An arginine on one of the target's helices, with acidic neighbors on either side and a pair of isoleucines nearby, was the most distinctive residue of this site. The target was a resolvase/invertase-type recombinase catalytic domain-containing protein from Lacrimispora, possibly just one domain of it, and the binder was a nanobody of 114 residues. Every structure and binding effect described here was computed, and none was measured in a laboratory.

The target: MKTDNKKSVSRNAWIYCRVASNENNSIEMQRDRLIRFANERGFNIAGISQDIGSGLDFSRKGLAETKKAVCSKNADVVLVFNVSRIGRDTLKTTAYMKELNTLGAEFLSPTDGTIDIDFLEDAISRYYIKELS

The starting nanobody: QVQLVESGGGLVQVGGSLRLSCVVSGSNERMAYMGWYRQAPGKRREMVADIFNGGFTNYAGSVKGRFTISRDNAKKTSYLQMNNVKPEDTGVYYCRLIVGESYWGQGTQVTVSS

Computed backbone of the complex, before any changes:
């Protein structure tokens, strides 16, 4: 697995933010933290998308915009504050991240570092196999 | 020491145009984010437009189609072109920069008169 230090220069990042409700400028605070994180890592910020809404709703416009940016190769890193910003449904969240990872994007978080999507996917698979057996 | 100096504010008639400039000094880092905010009397400071180091821009709905943000990295300058100004555009306009920290300018007054 590559580290941020090997490829951080010249990488194009897409910032994704989500809050359930925008109380006390909570989405602006999340965005500003991610902007600082991107600058710390020397990323070019290719864009930002954001949603105000439930983490259970995967039809969110911001998630679609993020996917579009990855599909079009405008970004090869997606920045989120943590995994729960993407979603609150473990299976759907992992599936979304795996899809974008297959398209060439890495997920990074200022709190969690590089998100190991294969590890999460394997853990989910072992859980479901155990539940069915 | 990072400093942001706004210029270009003043009195402008309804329907007219004005160009604001914000020059950054004291930083040799890449400017990840440059933005323009405004505050009208009795109101909260609001984002007007911003631009990221990758060129992506955002606009408040109230100014979309009338205002244009741009940046000149060589001059470390952000511009806000204000066209077809309205009385509602009156306020103090602040430049904002995000690098490792967030910085604000002192503000420049824009007054739209009939």
């Amino acid at each position: 697995m590559k580290t941020d230090n090997k490829k951080s220069v010249s990488r194009n990042a897409w910032i994704y933010c989500r809050v359930a409700s925008n109380e006390n400028n909570s989405i602006e605070m999340q965005r500003d933290r991610l902007i600082r994180f991107a600058n710390e890592r020397g990323f070019n910020i290719a864009g930002i998308s954001q949603d105000i809404g439930s983490g259970l709703d995967f039809s969110r416009k911001g998630l679609a915009e993020t996917k579009k940016a990855v599909c079009s190769k405008n970004a090869d890193v997606v920045l989120v504050f943590n995994v729960s910003r993407i979603g609150r449904d473990t299976l759907k969240t992992t599936a979304y991240m795996k899809e974008l990872n297959t398209l060439g994007a890495e997920f990074l978080s200022p709190t969690d570092g590089t998100i190991d999507i294969d590890f999460l996917e394997d853990a989910i698979s072992r859980y479901y196999i155990k539940e069915l057996s | 020491q990072v400093q942001l100096v706004e210029s270009g504010g003043g009195l402008v008639q309804v329907g007219g145009s004005l160009r604001l400039s914000c020059v950054v000094s004291g930083s040799n880092e890449r400017m990840a984010y440059m933005g323009w905010y405004r505050q009208a009397p009795g109101k909260r400071r609001e984002m007007v437009a911003d631009i990221f180091n990758g060129g992506f821009t955002n606009y408040a709905g109230s100014v979309k189609g009338r205002f244009t943000i741009s940046r000149d990295n060589a001059k470390k300058t952000s511009y806000l072109q204000m066209n077809n100004v309205k009385p509602e555009d009156t306020g103090v306009y602040y430049c904002r920069l995000i690098v490792g920290e967030s910085y604000w300018g002192q503000g420049t007054q824009v007054t739209v008169s009939s």

We'll number residues sequentially along each chain, without an antibody numbering scheme. That arginine was the target's R31, and at the start it met the binder's D50 and Y37. The binder's R96 paired with the target's E28 and D32, while its CDR2 loop lay along the target from F43 to I48.

## Design 1: positions 53 and 99

With N to Y at position 53 and V to M at position 99, predicted affinity decreased. The binder's N53 had hydrogen-bonded to the target's backbone at F43 and I45. The nanobody now took a different pose, with Y53 against the target's D116, F119 and L120, and M99 lost valine's light touch on R36 and N39. Perhaps a ring could not replace the compact amide, but the edits were not tested separately.

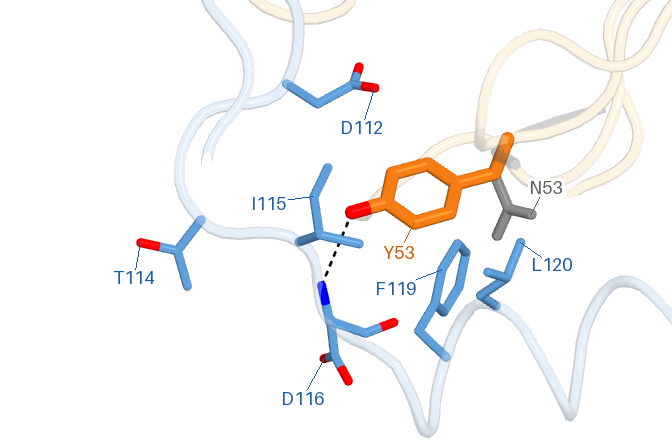
N to Y at position 53, with the old binder laid onto the new pose, the old side chain gray, the new one orange, and target residues including D116, F119 and L120 blue. Here and below, any dashes link polar atoms that lie close in one sampled model; a bond that most other predictions lack is treated as absent in the text.

## Design 2: position 100

For G to S at position 100, the predicted verdict was improved affinity. Both residues only brushed the target's R36 and N39, although the binder's Y33 gained contact with the target's R31. Serine is less flexible than glycine and may have steadied CDR3. This became the best design so far.

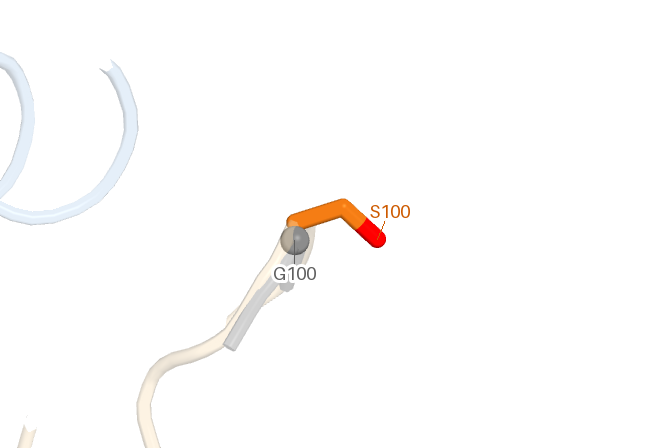
G to S at position 100, with no target residue near enough to be drawn.

## Design 3: position 101

Under E to Y at position 101, modelled affinity moved downward. Either side chain merely grazed the target's R36, so the contacts did not explain the drop. Possibly a negative charge was useful near that arginine. The glutamate stayed.

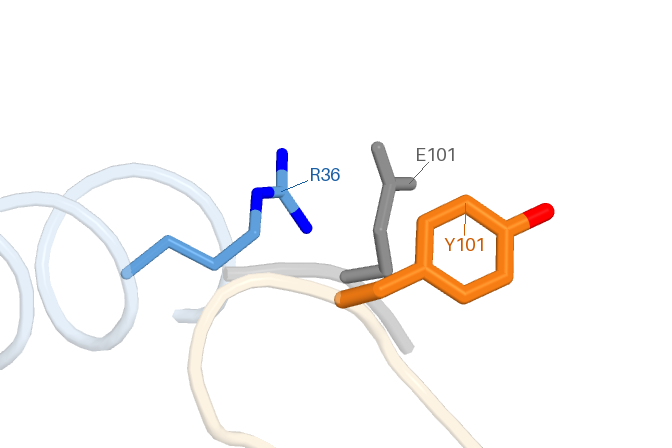
E to Y at position 101, beside the target's R36.

## Design 4: position 50

D to E at position 50 yielded a binder predicted to grip more firmly than the best design so far. The salt bridge to the target's R31 persisted, and glutamate's extra carbon may have given it a better reach. Around it, the binder's Y33 and Y37 let go of R31, and its S102 gained a hydrogen bond to the target's D32. The binder's R96 was also no longer close to R31, which plausibly eased repulsion between the positive charges. E50 was carried forward alongside S100.

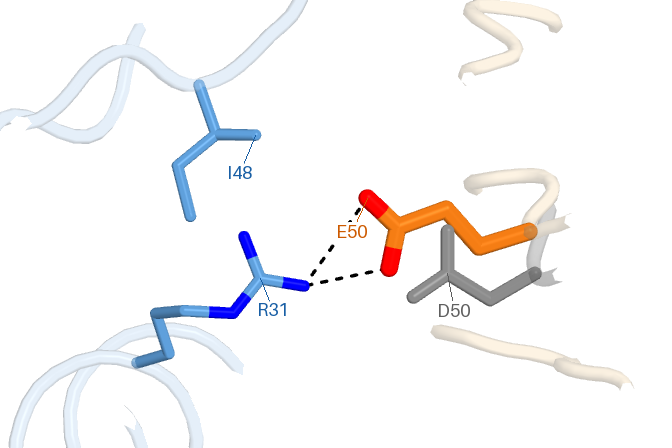
D to E at position 50, with the target's R31 and I48.

## Design 5: position 32

With A to L at position 32, affinity was expected to decrease. Alanine had rested against the target's N39, and leucine reached A38 and I45 as well. But although the binder gained hydrogen bonds to the target's N44, it lost those from R30 to N39, N53 to F43 and G54 to I45. The extra bulk seems to have nudged the loops out of place, and the edit was dropped.

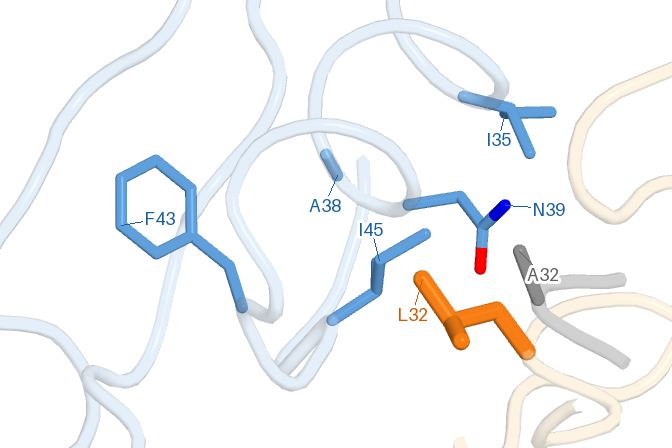
A to L at position 32, among the target's I35, A38, N39, F43 and I45.

## Design 6: positions 56 and 101

The computed verdict on F to Q at position 56, with E to D at position 101, was compromised affinity. The binder's F56 had covered the target's W14, A46 and G47, whereas glutamine only skimmed A46. D101 stayed at the fringe of the target's R36, and the bond from the binder's S102 to the target's D32 disappeared. Losing the ring's nonpolar surface was the likelier cause, though this pair could not establish that. Neither edit was kept.

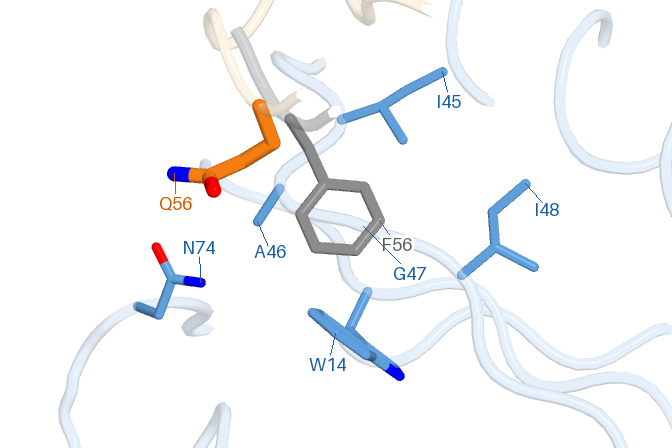
F to Q at position 56, facing target residues including W14, A46 and G47.

## Design 7: positions 30 and 52

Under R to L at position 30 and F to R at position 52, predicted affinity fell sharply. The binder could no longer be placed reliably, so there were no new contacts to read. Previously, its R30 had hydrogen-bonded to the target's N39, G42 and F43, and its F52 had nestled against I35, I45 and I48. Such a greasy patch would be a poor home for a charge, but either edit could have contributed. Both were discarded.

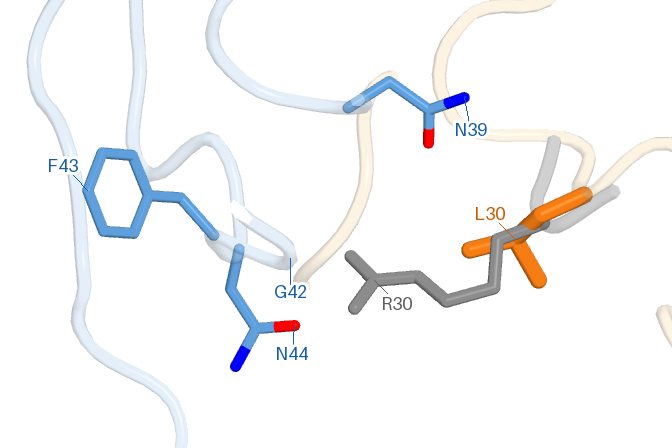
R to L at position 30, with the variant laid onto the earlier design's pose near the target's N39, G42, F43 and N44.

## Design 8: position 56

F to I at position 56 gave a binder modelled to hold less firmly than the best design so far. Isoleucine kept the target's A46 but lost W14 and G47, and the backbone bond between the binder's G54 and the target's I45 went too. Taken with the glutamine variant, this suggested that the surface needed a broad, flat ring, and that being hydrophobic was not enough. F56 remained.

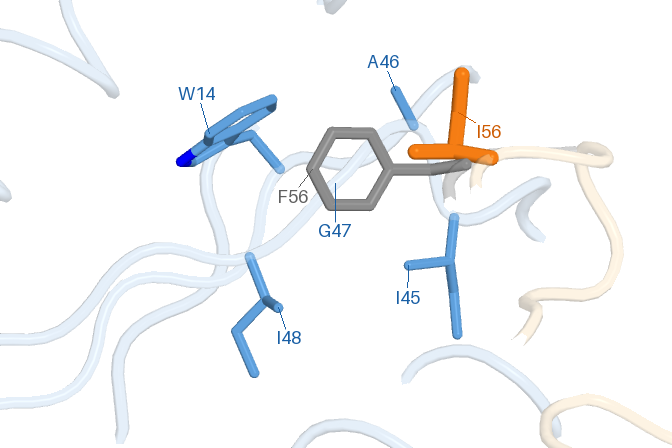
F to I at position 56, opposite target residues including W14, A46 and G47.

## Design 9: positions 33 and 55

With Y to D at position 33 and G to K at position 55, expected affinity decreased steeply. No dependable pose emerged. The binder's Y33 had leaned on the target's I35, while G55 had made no lasting contact. Aspartate may have suited the isoleucine poorly, or lysine may have distorted a turn that relied on glycine. We could not tell which, and neither went forward.

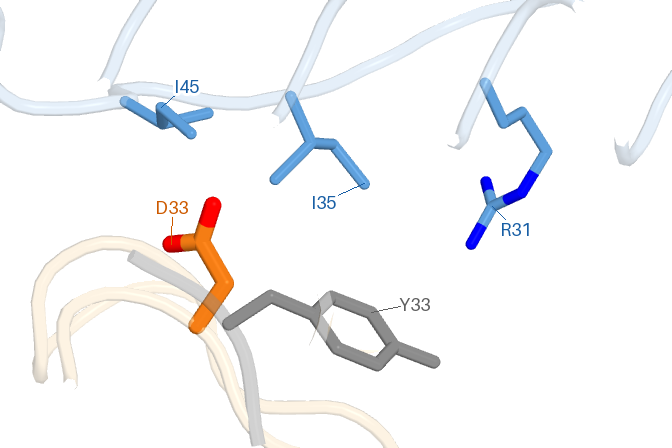
Y to D at position 33, with the variant laid onto the earlier design's pose by the target's R31, I35 and I45.

## Design 10: position 100

For S to T at position 100, the predicted verdict was essentially unaltered affinity. Threonine, also small and polar, brushed the target's R36 and N39 as serine had. The bond from the binder's S102 to the target's D32 vanished, apparently at little cost. Serine was retained.

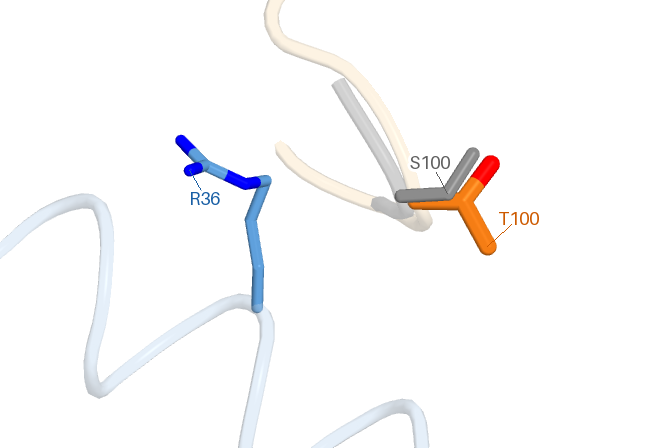
S to T at position 100, near the target's R36.

## Design 11: position 30

Under R to L at position 30, this time alone, computed affinity hardly moved. Leucine gave up arginine's hydrogen bonds to the target's N39, G42 and F43 and only grazed N39, so those bonds seemed dispensable. That pointed to the arginine at position 52 as the main trouble in design 7. The best design so far was unchanged.

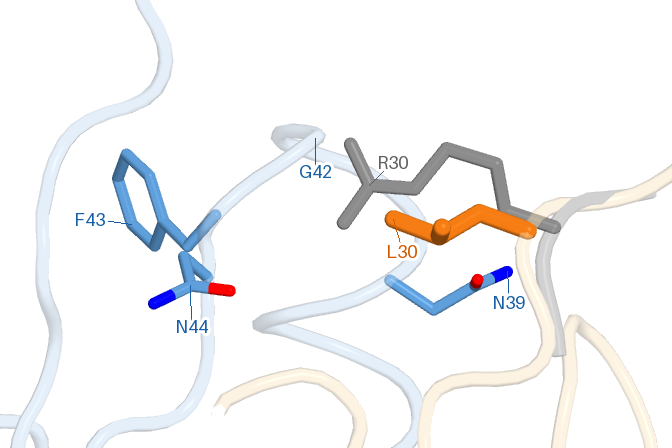
R to L at position 30, alongside the target's N39, G42, F43 and N44.

## Design 12: position 32

A to K at position 32 yielded a binder predicted to grip far less firmly than the best design so far. Lysine still touched the target's N39 and added a hydrogen bond to the F43 backbone, while the binder's I98 gained one to N39. The binder's R30 lost several contacts, but design 11 had shed those harmlessly. Since leucine had also fared poorly here, crowding was a reasonable inference, perhaps worsened by the charge. Alanine stayed.

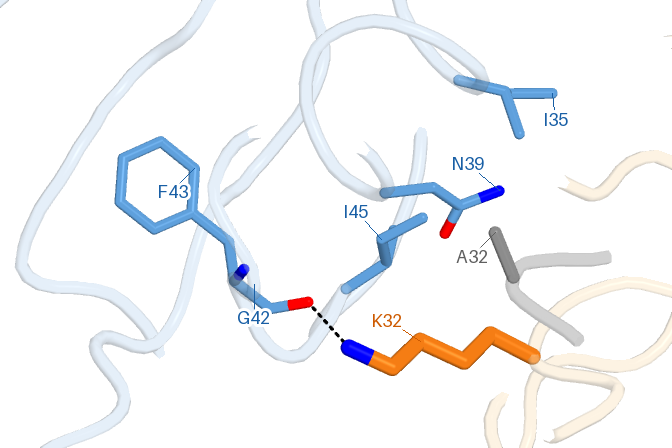
A to K at position 32, amid target residues including N39, F43 and I45.

## Design 13: position 29

With E to T at position 29, affinity was expected to stay about where it was. Glutamate had only brushed the target's N39, and threonine made no consistent contact. The binder's R96 lost its salt bridge to the target's E28, and its S102 lost the bond to D32, suggesting that neither link was essential. The edit was not adopted.

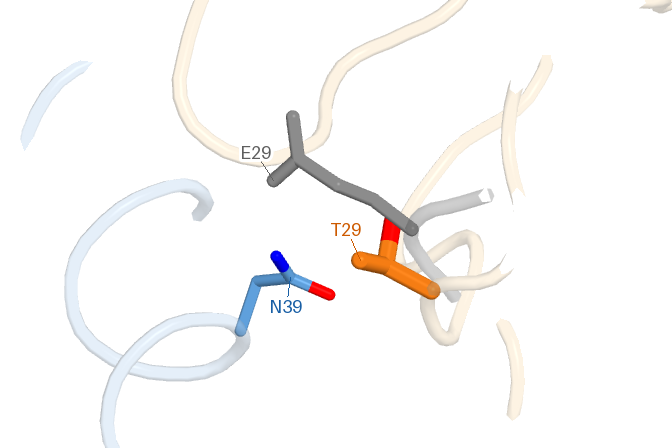
E to T at position 29, near the target's N39.

## Design 14: positions 30 and 99

The modelled verdict on R to S at position 30, with V to S at position 99, was improved affinity. The binder's S30 surrendered arginine's hydrogen bonds and only skimmed the target's N39. Its S99 formed a backbone hydrogen bond to N39, which valine had merely grazed. Smaller side chains may have let CDR3 settle closer, but neither serine was tested alone. Both entered the best design so far.

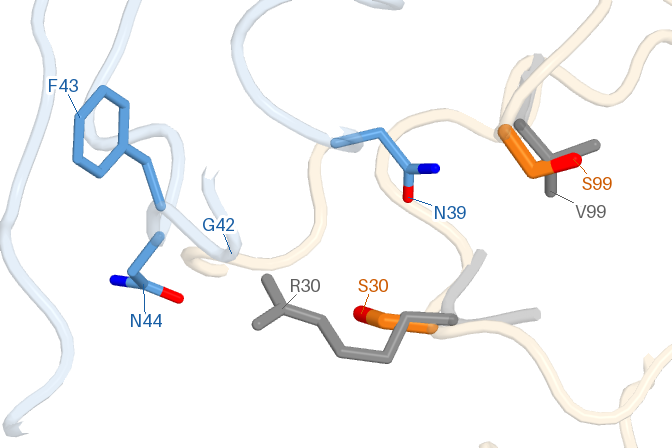
R to S at position 30 and V to S at position 99, with the target's N39, G42, F43 and N44.

## Design 15: position 99

Under S to K at position 99, predicted affinity moved downward. The backbone bond to the target's N39 was lost, leaving only glancing contact with R36 and N39. A long, positive side chain may have sat awkwardly so near R36. Serine was kept.

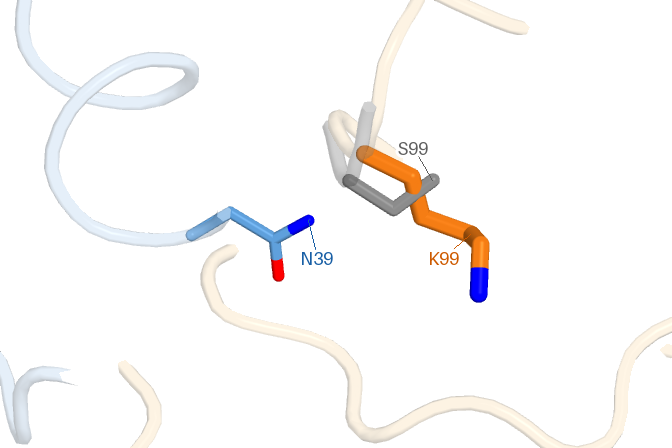
S to K at position 99, next to the target's N39.

## What the target asked of a binder

Design 14 was the best overall, with a confidently modelled interface and predicted binding far better than at the start. It carried R to S at position 30, D to E at position 50, V to S at position 99 and G to S at position 100.

The final nanobody: QVQLVESGGGLVQVGGSLRLSCVVSGSNESMAYMGWYRQAPGKRREMVAEIFNGGFTNYAGSVKGRFTISRDNAKKTSYLQMNNVKPEDTGVYYCRLISSESYWGQGTQVTVSS

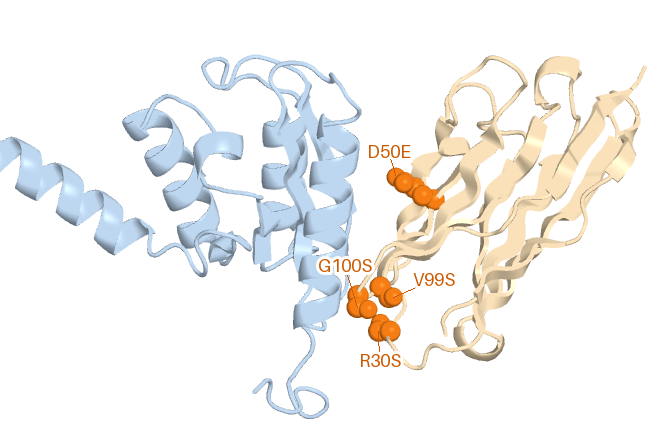
The whole final complex, with the target pale blue, the binder pale orange, and side chains that differ from the start as orange spheres.

The predictions favored an acid at binder position 50, glutamate over aspartate, to meet the target's R31. They favored a nonpolar core, with the binder's F52 against the target's isoleucines and the ring of F56 across W14, A46 and G47. The binder's Y33 and I98 covered the target's I35, its N53 and G54 hydrogen-bonded to the target's backbone, and its R96 paired with E28 and D32, although none of these was edited alone.

Near the target's N39, the predictions favored small binder residues: alanine at 32, serine at 99, and serine or threonine at 100. Positions 29 and 30 were more forgiving. They argued against bulk at 32, lysine at 99, tyrosine at 101, losing the ring at 56 and, by inference, a positive charge at 52.